# Mutating a nanobody against a Parcubacteria Zn-dependent hydrolase

The target was a Zn-dependent hydrolase from the Parcubacteria group.

Target sequence: MIVTWYGEGCFKFQNGETTLLTDLPDMSSGLTAPRGKVSVYVKTLTPWPTEDEHNNAEVMVIGAGEYDVQGVRIKGFELAEESSKNFFKTIYVVVWDDITIGLLGHVSSPVPPASLEHFEEIDVLVTPAGGDPFIDQKELIKLVKQLNPKIYIPSFYKINGLKRKSADAKEVLEALNGGSEKPEEKFVFKKKDLAEIKKTKVVTLKT

Starting nanobody, numbered sequentially like the target: DVQLQASGGGSVQAGGSLRLSCVASQNISDFALLGWYRQVPGSQRERVALIFEGITEYAGSVEGRFTISRDNAKNSIYLQMNNLKPEDSAVYYCRAQGEDDYWGQGTQVTVSS

Every structure and binding outcome here was computed, and none was measured.

## I55V

Binding was evaluated for I55V, which was predicted to help. The binder's Ile55, in CDR2, lay against a hydrophobic patch formed by the target's Leu45, Pro47 and Phe87. Valine, also branched and nonpolar but one carbon smaller, reached the same residues, so the contacts did not explain the gain. This mutant became the running best.

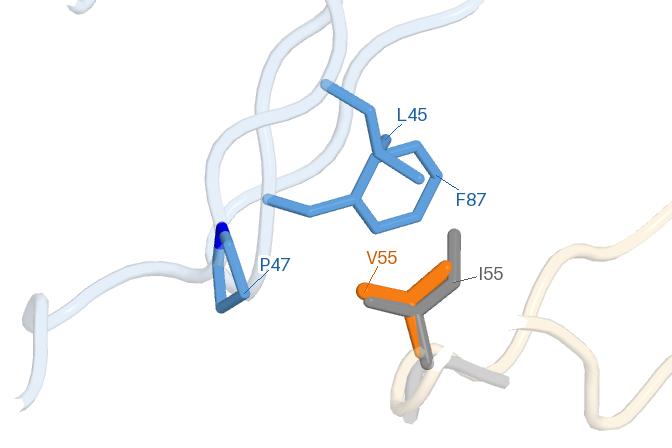
I55V beside the target's Leu45, Pro47 and Phe87, with the old side chain in gray, the new one in orange and target residues in blue. These views use one predicted model apiece and draw its polar contacts as dashes; the text counts only contacts that most of the models share.

## L33Y/D100N

Predicted binding after L33Y/D100N was far weaker. In the running best, the binder's Leu33 (CDR1) rested on the target's Pro133, and its Asp100 (CDR3) grazed the target's Lys165. The mutant could not be placed reliably on the target. A bulky ring or the loss of negative charge near a lysine could have been responsible, and both mutations were dropped.

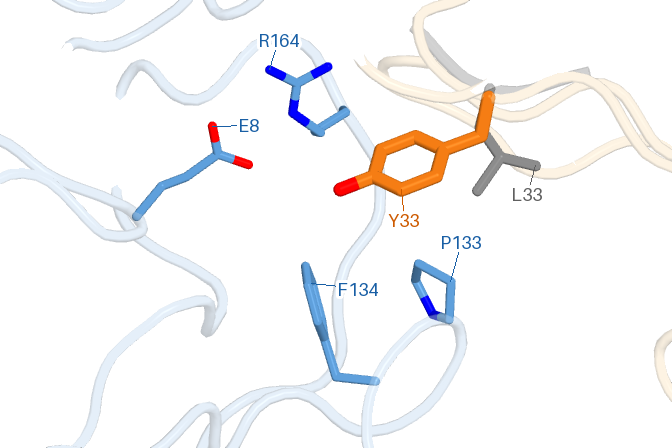
L33Y with the target's Glu8, Pro133, Phe134 and Arg164.

## E53Y

When we introduced E53Y, we saw much looser predicted binding. The binder's Glu53, in CDR2, hydrogen-bonded to the target's His106 but sat near the like-charged Glu8. Tyrosine hydrogen-bonded to Glu8 instead and pressed against it and the target's Phe134, Phe156 and Arg164.

However, the His106 bond disappeared. So did the packing of binder Tyr37 on target Asp132 and of binder Gln97 on target Arg164, along with a backbone hydrogen bond between binder Glu99 and target Lys163. The ring seemed to gain local contacts by unsettling the wider interface, and Glu53 stayed.

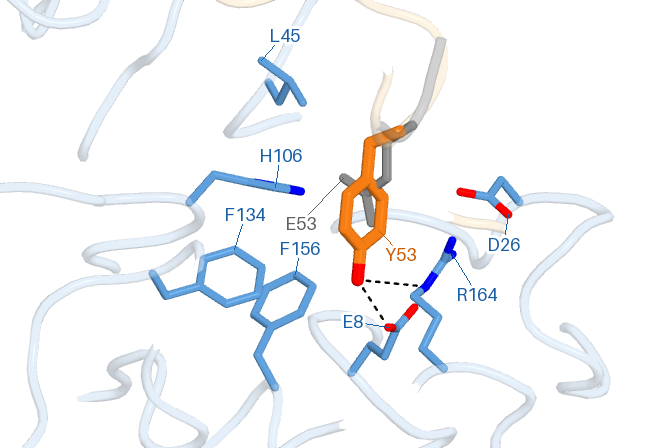
E53Y with the target's Glu8, Asp26, Leu45, His106, Phe134, Phe156 and Arg164.

## F52I/D101E

Modeling suggested that F52I/D101E greatly loosened binding relative to the running best. The binder's Phe52 (CDR2) had nestled against the target's Pro133, Phe134 and Arg164, while its Asp101 (CDR3) lay along the target's Lys165. No dependable complex emerged for the mutant. Isoleucine lacks the flat face that suits proline and arginine, but the longer acid at 101 could also have mattered. Neither mutation was kept.

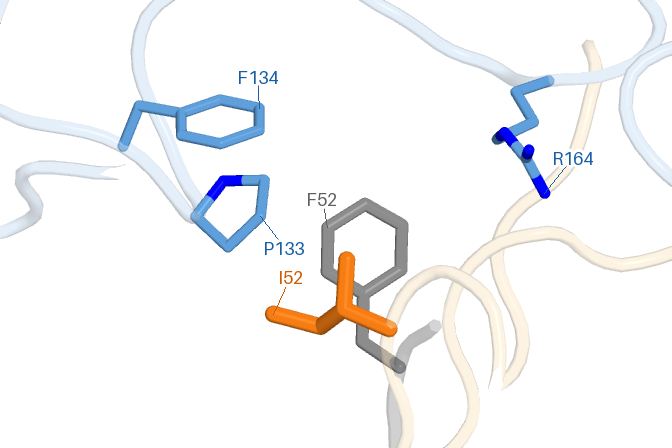
F52I with the target's Pro133, Phe134 and Arg164.

## L50G

With L50G, the binder was predicted to hold the target far less firmly. Its Leu50, in CDR2, had only brushed the target's Pro133, yet the glycine mutant had no well-defined binding position. So light a contact hardly explained the loss. Leucine may instead have supported the binder's own surface, which glycine would leave hollow and more flexible. Leu50 was retained.

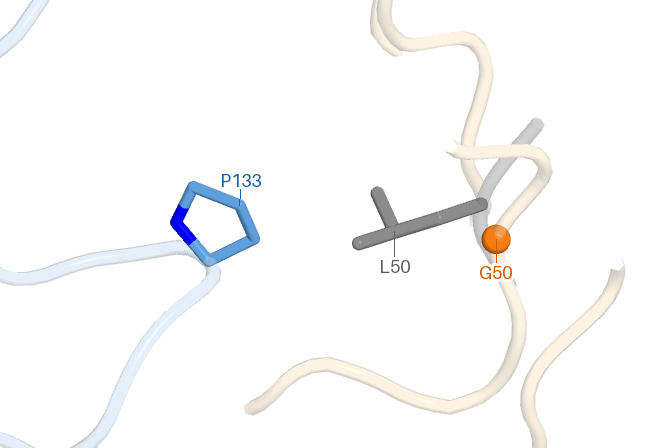
L50G beside the target's Pro133.

## E57M

On evaluation, E57M helped predicted binding. The binder's Glu57, in CDR2, had made a salt bridge to the target's Lys89, hydrogen-bonded to Ser108 and touched Phe87, but it also lay near the negative Glu82. Methionine gave up the polar bonds and settled against the target's Leu45, Phe87 and Lys89. Elsewhere, binder Glu53 gained contact with target Leu45, and binder Gln97 gained a hydrogen bond to target Arg164.

A flexible, uncharged chain probably suited this partly hydrophobic site, covering it without repelling nearby charges. E57M joined I55V in the running best.

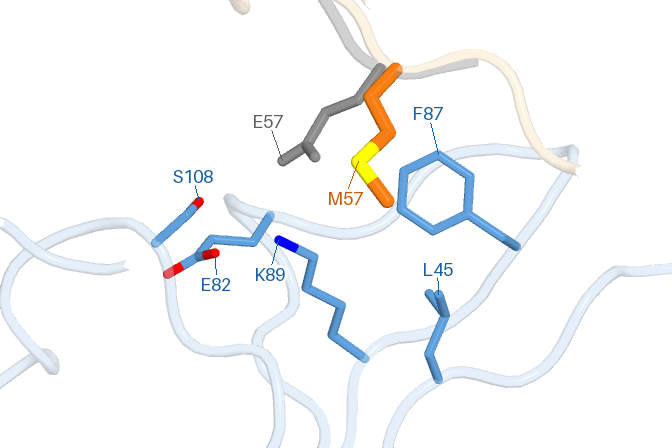
E57M with the target's Leu45, Glu82, Phe87, Lys89 and Ser108.

## Q97Y

After Q97Y, computed binding was much weaker. The binder's Gln97, in CDR3, had lain against the target's Arg164 and Lys165, hydrogen-bonding to the former and to the backbone of the latter. The mutant's placement was too uncertain to assign contacts. A rigid ring may have been too large where CDR3 ran close to the target's backbone, and the mutation was discarded.

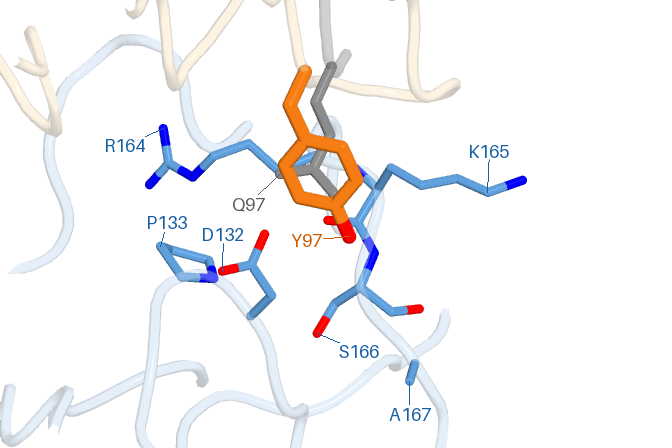
Q97Y with the target's Asp132, Pro133, Arg164, Lys165, Ser166 and Ala167.

## L33F/E53I

Introducing L33F/E53I gave far looser predicted binding. The binder's Leu33 had contacted the target's Pro133, while its Glu53 touched the target's Leu45 and hydrogen-bonded to His106. The mutant yielded no trustworthy arrangement. Isoleucine cannot make that hydrogen bond, and phenylalanine may have crowded the proline, but their effects could not be separated. The running best was unchanged.

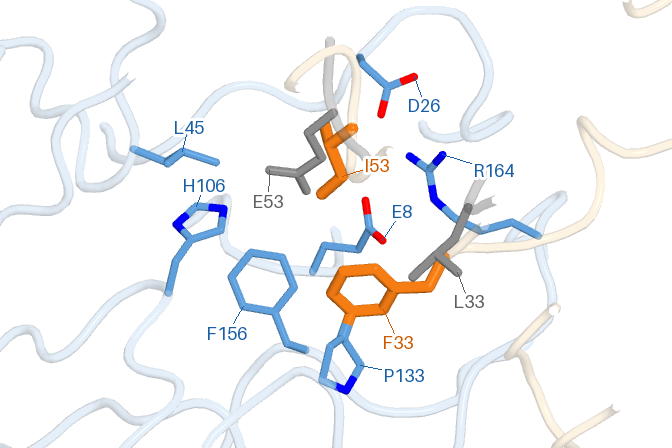
L33F/E53I with the target's Glu8, Asp26, Leu45, His106, Pro133, Phe156 and Arg164.

## L50R

The modeling indicated that L50R loosened binding sharply compared with the running best. A long, charged side chain replaced the binder's leucine at the edge of the target's Pro133, and no reliable complex was found. Together with L50G, this suggested that the position needed moderate nonpolar bulk, although target contacts alone did not show why. Leu50 stayed.

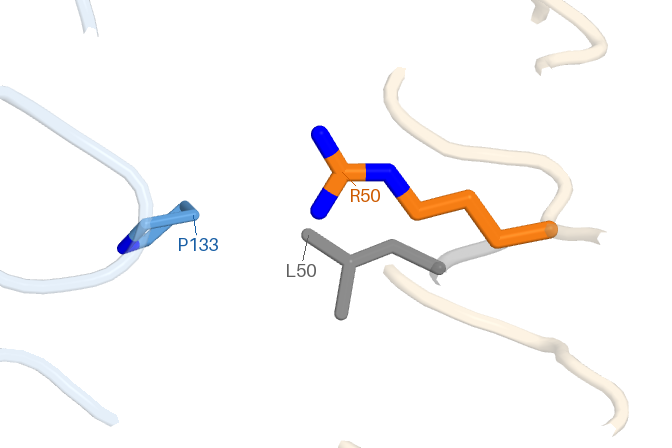
L50R beside the target's Pro133.

## M57K

With M57K, the binder was expected to hold the target much less firmly. Its Met57 had fitted against the target's Leu45, Phe87 and Lys89, whereas the mutant had no convincing bound position. Lysine is similarly long and flexible, but would bring positive charge to a hydrophobic patch beside another lysine. That mismatch plausibly explained why it fared worse than methionine, which was kept.

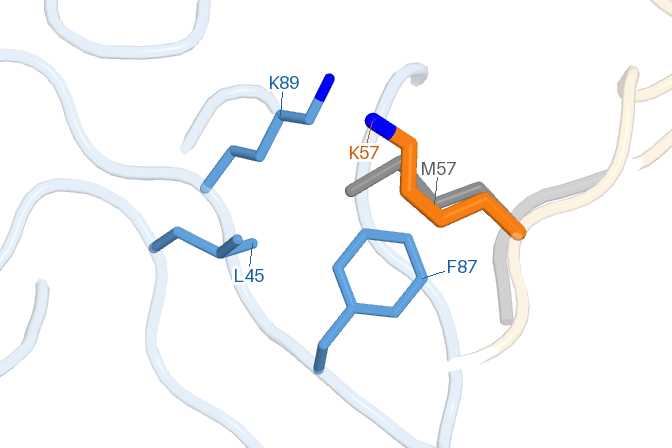
M57K laid onto the earlier design's pose, with the target's Leu45, Phe87 and Lys89.

## F52Q

Binding was evaluated for F52Q, which hurt it badly in the prediction. Where the binder's Phe52 had packed against the target's Pro133, Phe134 and Arg164, glutamine only skimmed Pro133 and Phe134. In the framework, binder Tyr37 lost its hydrogen bond and packing with target Asp132, and binder Arg47 lost a hydrogen bond to the backbone of target Ser108.

Binder Glu63 gained a hydrogen bond and packing with target Ser84, but binder Glu53 now sat near the like-charged target Asp26. These scattered changes suggested that the aromatic ring helped seat the whole nanobody. Phe52 was retained.

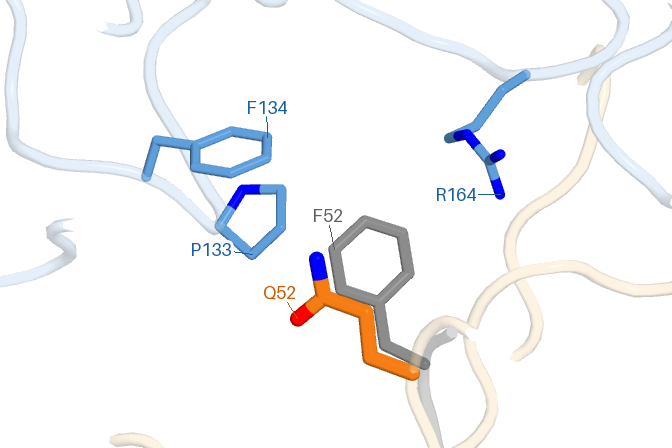
F52Q with the target's Pro133, Phe134 and Arg164.

## S29D/Q97N

Predicted binding after S29D/Q97N was stronger. Binder position 29, in CDR1, made no lasting target contact as either serine or aspartate. In CDR3, the shorter Asn97 kept the packing and backbone hydrogen bond with the target's Lys165 but lost Gln97's contacts with Arg164.

The contacts therefore offered no clear reason for the gain, and neither mutation could be credited alone. They did suggest that this position could do without Arg164. Both mutations entered the running best.

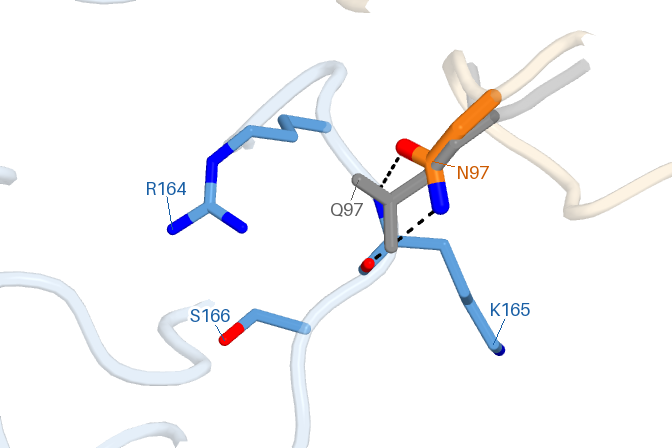
Q97N with the target's Arg164, Lys165 and Ser166.

## E53T

When we introduced E53T, the predicted binding was looser. Threonine kept the binder's contact with the target's Leu45 and removed the like charge near Glu8, but lost both the packing and the hydrogen bond with His106. Every replacement tried at 53 had fared worse, and both with interpretable structures lacked this bond. Reaching His106 apparently outweighed the nearby repulsion, so Glu53 stayed.

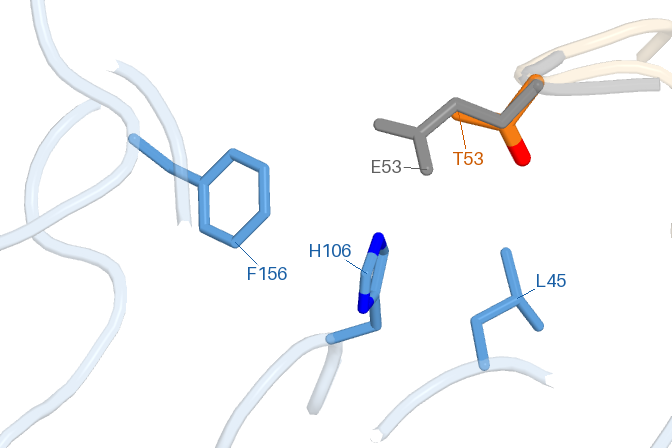
E53T with the target's Leu45, His106 and Phe156.

## V55I

The modeled complex suggested that V55I left binding about the same as in the running best. The binder's Val55 by now touched only the target's Pro47 and Phe87. Isoleucine reached Leu45 as well, while binder Glu53 traded its contact with target Leu45 for one with Asp26.

Valine's earlier advantage thus did not recur, perhaps because other positions had since changed. Either branched side chain suited the patch, and Val55 was kept.

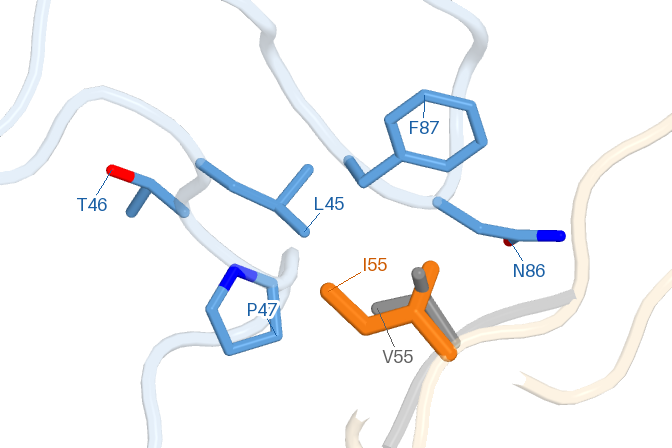
V55I with the target's Leu45, Thr46, Pro47, Asn86 and Phe87.

## L50Y/N97S

With L50Y/N97S, the binder was predicted to hold the target far less firmly. Its Tyr50 met the target's Pro133 more fully than leucine had, while its Ser97 kept the hydrogen bond to the backbone of target Lys165 but lost the packing there. Binder Gly98 gained a backbone hydrogen bond with target Arg164, and binder Glu53 shifted from target Leu45 to Asp26.

The earlier losses at position 50 made tyrosine a suspect, but serine could also have contributed. Neither was carried forward.

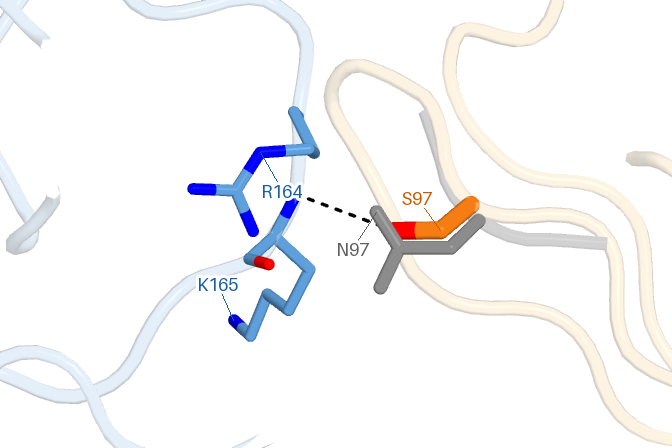
N97S with the target's Arg164 and Lys165.

## The best design

The best design overall carried S29D/I55V/E57M/Q97N. It was predicted to bind far better than the starting nanobody, with a confidently modeled interface.

Final sequence: DVQLQASGGGSVQAGGSLRLSCVASQNIDDFALLGWYRQVPGSQRERVALIFEGVTMYAGSVEGRFTISRDNAKNSIYLQMNNLKPEDSAVYYCRANGEDDYWGQGTQVTVSS

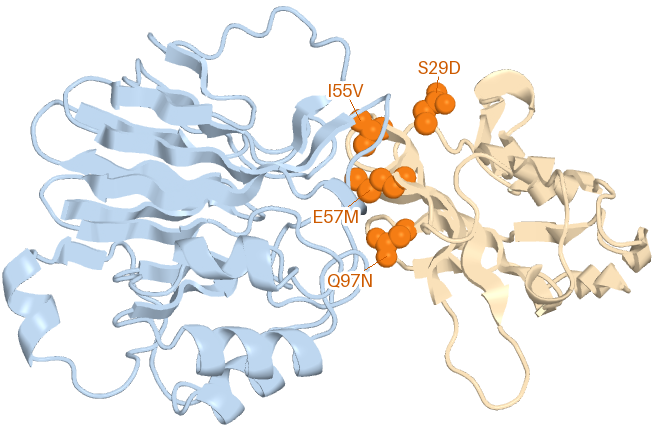
The whole final complex, with the target in pale blue, the binder in pale orange and side chains that differ from the start as orange spheres.

## What this target wants from a binder

The predictions favored enclosing the target's Asp132–Phe134 loop. The binder's Arg47 and Arg95 formed salt bridges to Asp132, and its Tyr37 added a hydrogen bond, although none of these was mutated. Beside them, the preferred binder residues were an aromatic Phe52 against the target's Pro133, Phe134 and Arg164, with leucines at 33 and 50.

At the target's Leu45, Pro47 and Phe87 patch, the models favored valine or isoleucine at binder position 55 and uncharged methionine at 57. At binder position 53 they favored glutamate, which reached the target's His106. Along the target's Lys163–Lys165, they supported a closely fitting CDR3, with an amide side chain at 97 and Gly98 both hydrogen-bonding to the backbone of Lys165.

The predictions argued against replacing the binder's Leu50 or Phe52, giving up the bond to the target's His106, placing lysine at binder position 57, or putting tyrosine at 53 or 97. Aromatic rings at binder position 33 also looked unfavorable, though they were only tried alongside other mutations.